The binder covers a surface of its target, the ATP-binding protein of an ABC transporter from Gammaproteobacteria, that is made mostly of loops and short stretches of helix. Nonpolar side chains lie there among acidic ones and exposed backbone.

Target sequence: MDATSNSIVQAQGLEKRIDGPSGPLDILRGITLAVAPGESVAILGASGSGKSTLLGLLAGLDAPSAGEVRLLGENIGQLDEDGRAALRAGSVGFVFQSFQLLPALTALENVVLPLELNPAHDGLASTAITARAREALDQVGLAARAAHYPYQLSGGEQQRVAIARAIVDRPAVLFADEPTGNLDADTGTRIIDLLFRLAGSGDAGTGAAMVLVTHDPALAERCDRVIHLQDGILA

The binder is a nanobody (VHH) of 117 residues, numbered sequentially along the chain rather than by an antibody scheme.

Starting design: QVQLQESGGGLVQAGGSLRLSCAASGSIDDFHKIGWYRQAPGKQRELVAVIYNRKPVYADSVKGRFTISRDNAKNTVYLQMDSLRPEDTAVYYCNAALINGGIYQYWGQGTQVTVSS

Backbone model:
């Protein structure tokens, strides 16, 4: 029985296998790691190292083949998909390389969505929810673009909307999967600066823990700690 | 600083019902999670029913038989246990979690539920 744990994300002996044409393929081969509250951790690895797979398992988006994940103190292997979604609601945010904005929704509507999906807000008026989403858009410098759809936004602007969406409900942990991978170097630097400012422990930040997956060592060095992943094993 | 006090445990025949209560010393709306875990002798503590951000979540073994609810005015969480089975015999613990710069969990002392065949 574990005593009090000071980890917001924890993996113990985590494995992931998939069926390939030539038999089982081991993507992750026994990953043990922990992330403290408010800590930023980079998972640095090359393409094919398993870093995006690992992030999905830590976030409860996929099930491991073996081992255990604890997210927000809860063994998520004991939860079905509805339970994992309930756990993530309001407490977990995501920033993806491909932005993952819903193309049929405006920037504002994309940022509203996490608030609407969180049952804790069922008693709030829609005007209050919209006001919070507008505040988040303002924090990323896109108040004037609230009515624009993703196709009308640059890659940098789309990622700013995604960051606003990720932070709007003030999550305890953020998962970022190659957040600058589709951006030029200058835009990427500004996006990373924004992400660390809004997620970090400073006056403007939420104080969220962050798990950042990247192949870029310079980006990884921005985090409090760097974990190297190679061929499904921590190096 | 948060205190949780369980009540309502006892001995009951299979097929019977019990209602557990957990009174909190502070507002239960502030918790990220509040609910019930149980531990049978020689087994690991397991989730029974918890409320995450006002959404109840149940273990598969109790779905349809147990109902978690809360009364915010009384700062109390309830577990209605119907159609009890001998395998439900355990110490039932109230648990709450607060996320504020860290994960802070609070546990009650536990209340014994014994289901006789």
């Amino acid at each position: 029985m574990d005593a009090t744990s000071n980890s917001i994300v924890q993996a113990q002996g985590l494995e992931k296998r998939i069926d390939g044409p030539s038999g089982p393929l081991d993507i992750l081969r026994g990953i043990t790691l922990a992330v403290a509250p408010g800590e930023s951790v980079a998972i640095l690895g090359a393409s094919g190292s398993g870093k995006s797979t690992l992030l999905g398992l830590l976030a409860g988006l996929d099930a491991p083949s073996a081992g255990e994940v604890r997210l927000l103190g809860e063994n998520i292997g004991q939860l079905d998909e509805d339970g994992r979604a309930a756990l993530r609601a309001g407490s977990v945010g995501f920033v993806f390389q491909s932005f993952q904005l819903l193309p049929a929704l405006t920037a504002l509507e994309n940022v509203v969505l996490p608030l609407e999906l969180n049952p804790a807000h069922d008693g709030l008026a829609s005007t209050a929810i919209t006001a919070r989403a507008r505040e988040a858009l303002d924090q990323v410098g896109l108040a004037a673009r609230a009515a624009h759809y993703p196709y009308q936004l640059s890659g940098g602007e789309q990622q700013r909307v995604a960051i606003a969406r990720a932070i709007v409900d003030r999550p305890a942990v953020l998962f970022a999967d190659e957040p600058t991978g589709n951006l030029d170097a200058d835009t990427g630097t500004r996006i990373i600066d924004l992400l660390f400012r809004l997620a970090g422990s400073g006056d403007a930040g939420t104080g969220a823990a962050m798990v950042l997956v990247t192949h870029d060592p310079a980006l990884a060095e921005r985090c409090d700690r760097v974990i190297h992943l190679q061929d499904g094993i921590l190096a | 600083q948060v205190q949780l006090q369980e009540s309502g445990g006892g001995l009951v025949q299979a097929g019977g019902s019990l209602r557990l209560s957990c009174a909190a010393s502070g507002s239960i709306d502030d918790f990220h999670k509040i609910g019930w875990y149980r531990q049978a002798p020689g087994k690991q503590r397991e989730l029974v029913a918890v409320i995450y951000n006002r959404k109840p979540v149940y273990a598969d073994s109790v779905k349809g038989r147990f109902t978690i609810s809360r009364d915010n005015a009384k700062n109390t969480v309830y577990l209605q246990m119907d159609s009890l089975r001998p395998e439900d015999t355990a110490v039932y613990y109230c648990n709450a979690a607060l996320i504020n710069g860290g994960i802070y969990q609070y546990w009650g002392q536990g209340t014994q539920v014994t289901v006789s065949s």

All structures and binding outcomes here are computed predictions, not measurements. Every change is in the binder, and each variant is built on and compared with the current lead, initially the starting design.

## Variant 1: N53K

Does N53K gain or lose affinity for the target?

Result: It gains predicted affinity and becomes the current lead. In CDR2, Asn53 hydrogen-bonds to the backbone of target Ala89 and rests against Ala120. Lysine keeps both contacts and adds a hydrogen bond to target Ser91, while binder Arg54 now meets target Pro119. Lysine's longer reach may explain the gain.

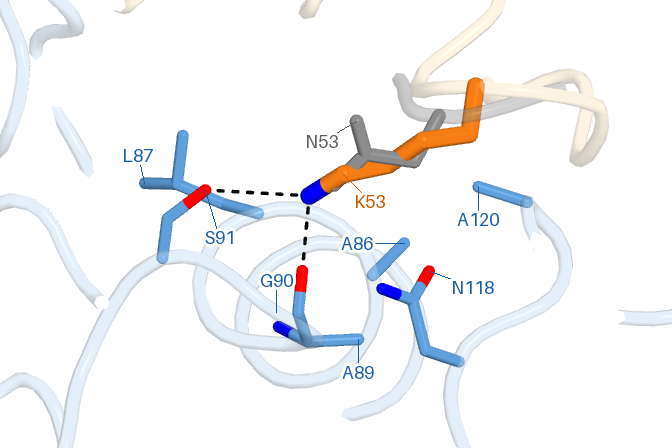
N53K near target Ala89, Ser91 and Ala120, with the old side chain gray, the new one orange and target residues blue. Here and below, any dashes link polar atoms that lie close in one sampled model; the text counts only contacts that most of the models share.

## Variant 2: H32F+I103V

What does H32F+I103V do to affinity?

Result: It raises predicted affinity, and both changes are carried forward. In CDR1, His32 only grazes target Leu72, Leu87 and Ser91, whereas phenylalanine settles against both leucines, plausibly a better match for their nonpolar surface. In CDR3, Val103 touches target Leu72 as isoleucine did. This variant alone cannot divide the credit.

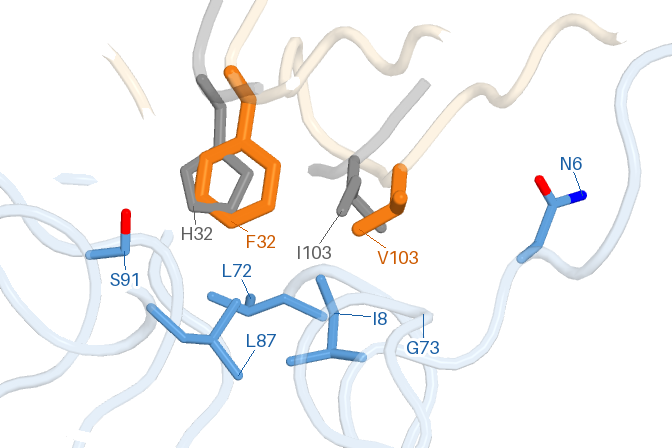
H32F+I103V near target Leu72, Leu87 and Ser91.

## Variant 3: V57L+I99L

What happens to binding with V57L+I99L?

Result: Predicted binding falls sharply. In the current lead, CDR2 Val57 lies against target Gly83, and CDR3 Ile99 against target Ala172. The variant cannot be placed reliably on the target. A longer side chain might crowd the helix at Gly83, but either change could be responsible.

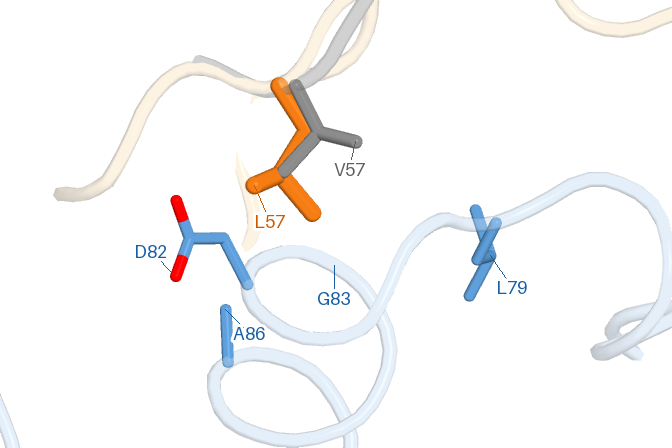
V57L near target Gly83 and Ala86.

## Variant 4: Y52F+V103Y

Would Y52F+V103Y make the complex more or less stable?

Result: Much less stable, the prediction says. CDR2 Tyr52 hydrogen-bonds to target Glu74 and nestles against Glu74, Ala86 and Leu87, while binder Val103 contacts target Leu72. No dependable binding arrangement emerges for the variant. Losing the hydroxyl at 52, adding bulk at 103, or both could be the cause.

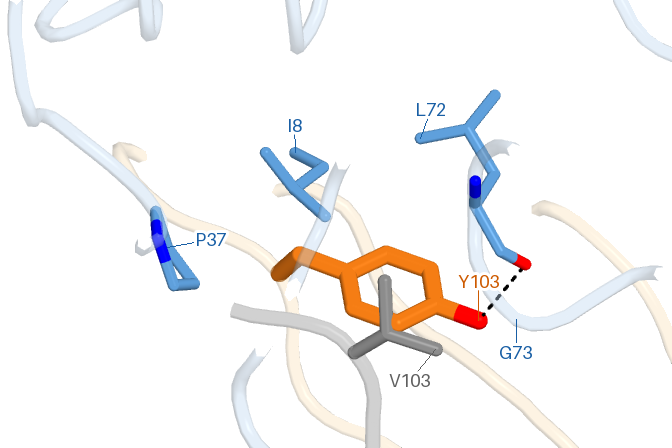
V103Y near target Ile8 and Leu72.

## Variant 5: Y104R+Q105N

Does Y104R+Q105N help the binder stick?

Result: No, predicted binding is worse. In CDR3, Arg104 makes fuller contact with target Ala3 than tyrosine did. However, Gln105 hydrogen-bonds to the backbone of target Gly73, while the shorter asparagine merely brushes Asp2, Ala3 and Thr4. That lost bond may outweigh the added contact.

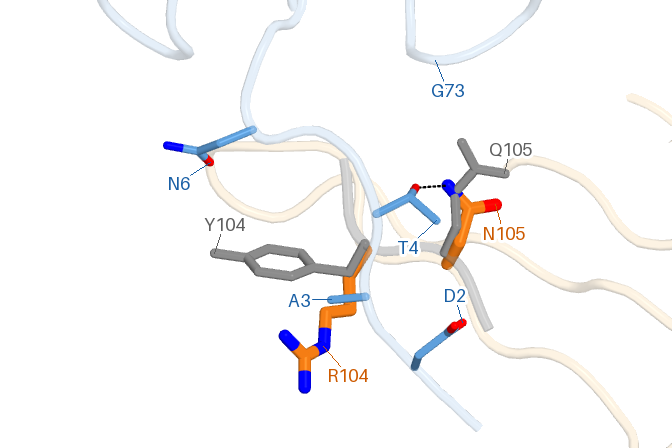
Y104R+Q105N near target Ala3, Thr4 and Gly73.

## Variant 6: I99L+G101K

Would I99L+G101K leave binding unaffected?

Result: No, predicted binding rises, and both changes enter the current lead. Leu99 keeps isoleucine's contact with target Ala172. In CDR3, Gly101 skims target Pro37, and lysine skims Pro37 and Gly38. These small differences do not explain the gain. Since leucine is accommodated here, V57L becomes the likelier culprit in variant 3.

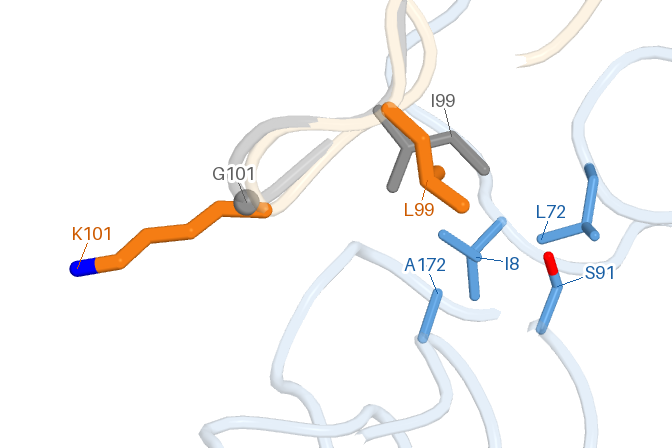
I99L+G101K with target Ile8, Leu72, Ser91 and Ala172.

## Variant 7: Y52H

Is affinity gained or lost with Y52H?

Result: Much of the predicted affinity is lost. Tyrosine's hydrogen bond to target Glu74 and its fit against Ala86 and Leu87 give way to an uncertain placement of the whole binder. Histidine can form hydrogen bonds, but is probably too short and polar to do both jobs.

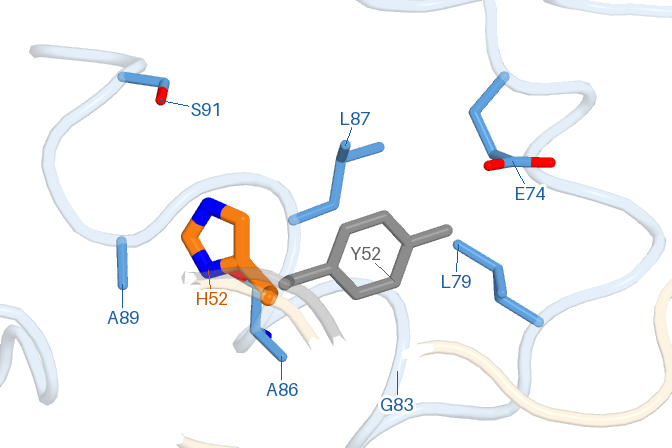
Y52H, laid onto the earlier design's pose, near target Glu74, Ala86 and Leu87.

## Variant 8: K55A+G102L

How does K55A+G102L affect affinity?

Result: It lowers predicted affinity greatly. CDR2 Lys55 lies along target Ala86 and Pro119, and CDR3 Gly102 sits at the edge of target Ile8 and Pro37. The variant finds no convincing position. Alanine removes most of the contacting side chain, and leucine may restrict the loop, but their effects cannot be separated.

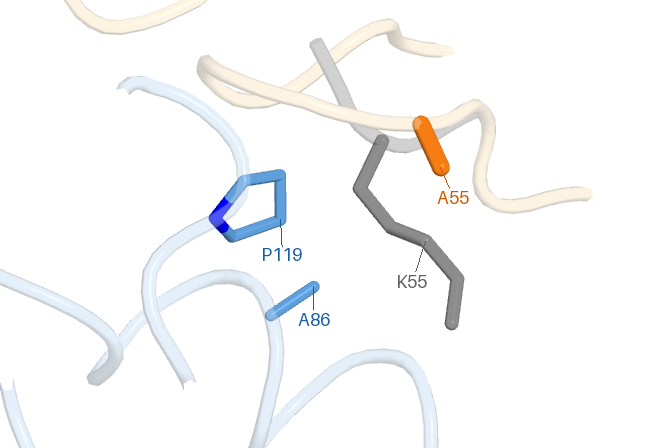
K55A, laid onto the earlier design's pose, near target Ala86 and Pro119.

## Variant 9: K101L

If K101L is introduced, what happens to binding?

Result: Predicted binding decreases steeply. Lysine lightly touches target Pro37 and Gly38, and leucine retains only a faint contact with Pro37. The contacts hardly account for so large a drop. A charged side chain may simply suit this peripheral position better than a greasy one.

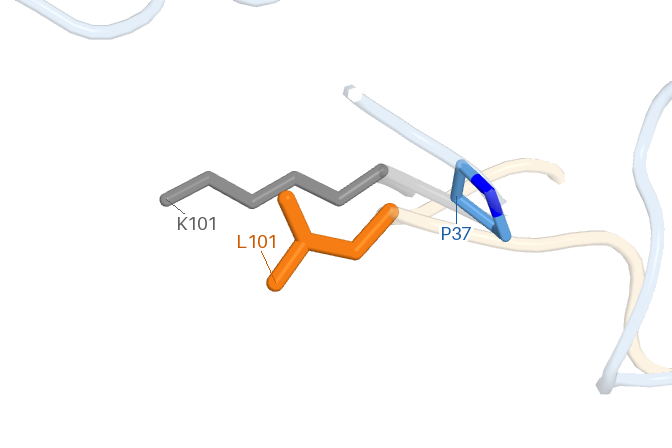
K101L near target Pro37.

## Variant 10: V103I

Is the complex more or less stable with V103I?

Result: About equally stable in the prediction, so valine stays. Both side chains rest on target Leu72, and the extra carbon appears to matter little. This reversal suggests that H32F supplied the gain in variant 2.

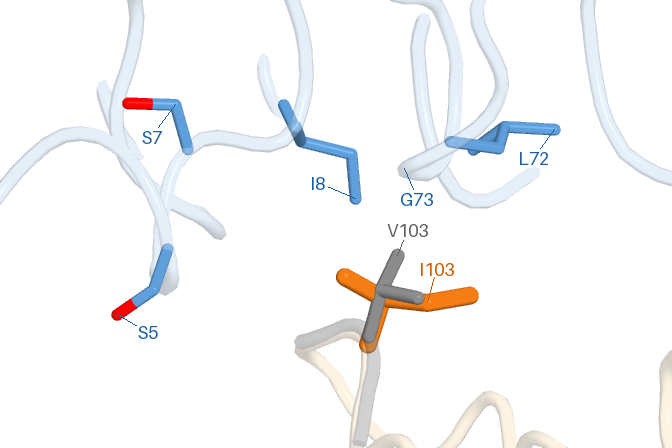
V103I near target Ile8, Leu72 and Gly73.

## Variant 11: K53N+R54K

Does K53N+R54K make the binder hold on better?

Result: No, predicted binding stays roughly level, and the current lead stands. Asn53 keeps contact with target Ala120 but loses lysine's hydrogen bonds to Ala89 and Ser91. Next door in CDR2, Lys54 touches target Ala120 as well as arginine's partner, Pro119. This may compensate, or the bonds from position 53 may matter less than variant 1 implied.

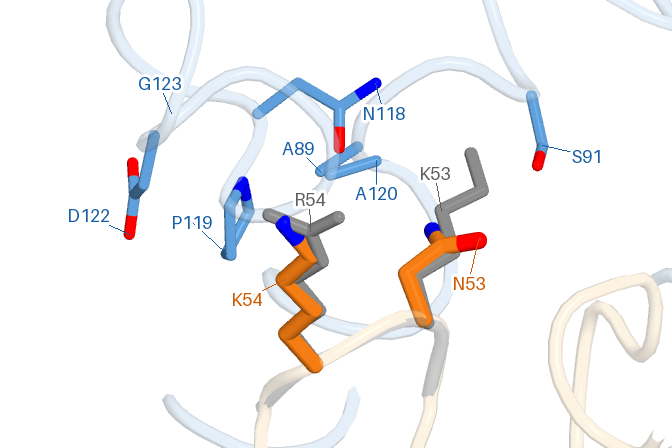
K53N+R54K near target Ala89, Ser91, Pro119 and Ala120.

## Variant 12: D29S+R54K

Is it true that D29S+R54K leaves binding unaffected?

Result: Yes, predicted binding is essentially the same, and neither change is kept. CDR1 position 29 has no lasting target contact as aspartate or serine. Lys54 trades arginine's contact with target Pro119 for Ala120 and a hydrogen bond to the Asp122 backbone, apparently an even exchange.

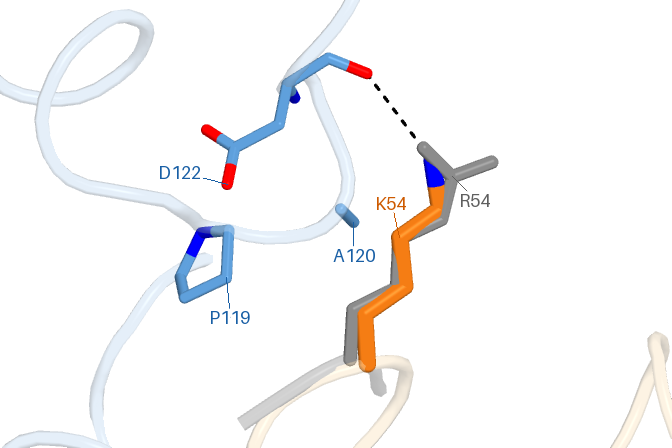
R54K near target Pro119, Ala120 and Asp122.

## Variant 13: K101S+Q105H

Does K101S+Q105H gain or lose affinity?

Result: It loses heavily in predicted affinity. The changes replace binder Lys101, beside target Pro37 and Gly38, and binder Gln105, which bonds to the Gly73 backbone. The resulting complex is too uncertain to read contacts from. Earlier variants that replaced either residue also fared worse, so both changes are suspect.

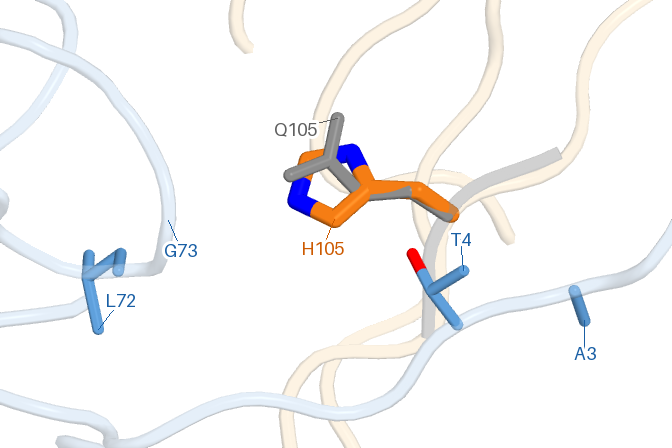
Q105H near target Thr4, Leu72 and Gly73.

## Variant 14: K33N

What does K33N do to affinity for the target?

Result: It lowers predicted affinity drastically. CDR1 Lys33 forms a salt bridge with target Glu74, and with asparagine the binder has no well-defined placement. Being short and neutral, asparagine cannot replace that charge pair, which likely anchors the interface.

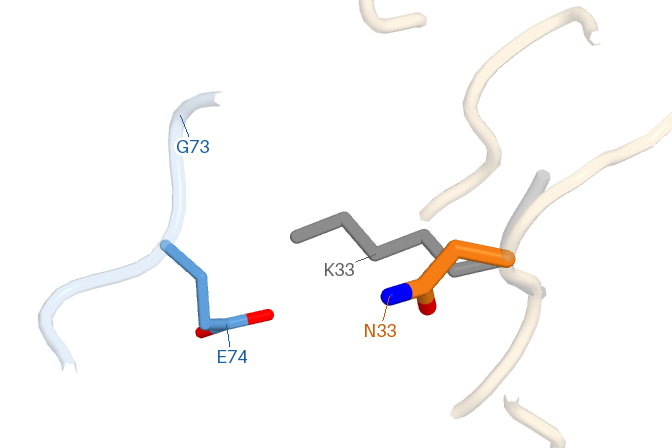
K33N, laid onto the earlier design's pose, near target Gly73 and Glu74.

## Variant 15: F32R+K53N

What becomes of binding with F32R+K53N?

Result: Predicted binding drops a long way. Binder Phe32 covers target Leu72 and Leu87, and binder Lys53 bonds to Ala89 and Ser91, but the variant has no trustworthy fit. K53N was tolerated alongside R54K, so suspicion falls mainly on putting a charged arginine by the leucines.

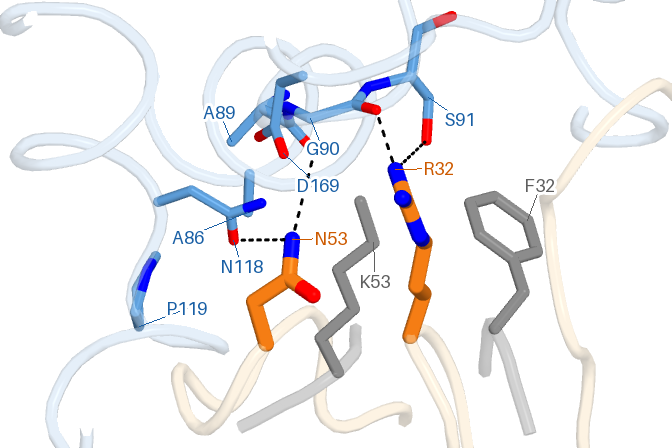
F32R+K53N near target Ala86, Ala89, Ser91 and Asn118.

## Variant 16: F32H+K53D

Would F32H+K53D leave the complex more or less stable?

Result: Far less stable, as modelled, with no reliable arrangement. Histidine previously made only slight contact with target Leu72 and Leu87. Aspartate, unlike lysine, cannot donate a side-chain hydrogen bond to the backbone of target Ala89. Either change may contribute.

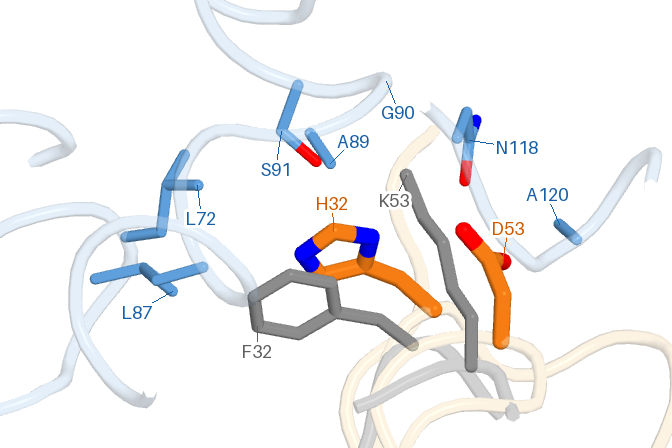
F32H+K53D near target Leu72, Leu87, Ala89 and Ser91.

## Variant 17: F32I

Does F32I make the binder stick better?

Result: No, predicted binding is much worse. Phenylalanine spans target Leu72 and Leu87, whereas the isoleucine variant cannot be confidently positioned. Nonpolar character alone seems insufficient, and the ring's flat shape and reach probably matter.

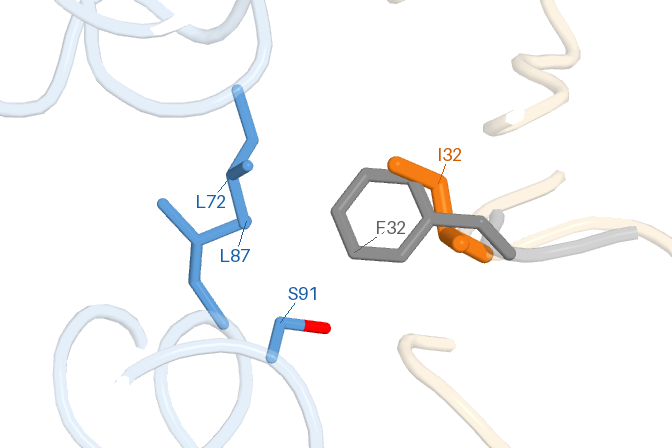
F32I near target Leu72, Leu87 and Ser91.

## What this target wants from a binder

The best design overall is variant 6, carrying H32F+N53K+I99L+G101K+I103V. It is predicted to bind far better than the starting design, although its modelled interface is only moderately certain.

Final design: QVQLQESGGGLVQAGGSLRLSCAASGSIDDFFKIGWYRQAPGKQRELVAVIYKRKPVYADSVKGRFTISRDNAKNTVYLQMDSLRPEDTAVYYCNAALLNKGVYQYWGQGTQVTVSS

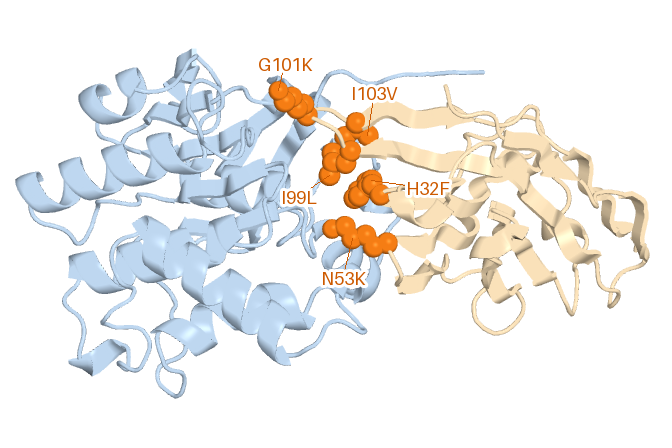
The whole final complex, with the target pale blue, the binder pale orange and side chains that differ from the start as orange spheres.

The predictions favor a binder that surrounds target Glu74 with a positive charge from Lys33 and hydrogen bonds from Tyr52 and framework Tyr37. Beside it, target Leu72 and Leu87 are best served by phenylalanine at binder position 32, with valine or isoleucine at 103. Binder Leu99 suits target Ala172, and lysine is favored at 101 for reasons the contacts leave unclear.

In CDR2, the predictions favor lysine at 53, though asparagine does as well when paired with Lys54, and either arginine or lysine fits at 54. On evidence from paired changes only, they also support keeping Lys55, the compact Val57, Gly102 and the backbone-bonding Gln105. The framework adds an untested salt bridge from Lys63 to target Asp80, although binder Asp60 places a like charge nearby.

The changes to avoid, by these predictions, are removing the charge at 33, shortening the tyrosine at 52, replacing the phenyl ring at 32 and putting leucine at 101. Extra bulk at 57, 102 or 103 and an acid at 53 also warrant caution.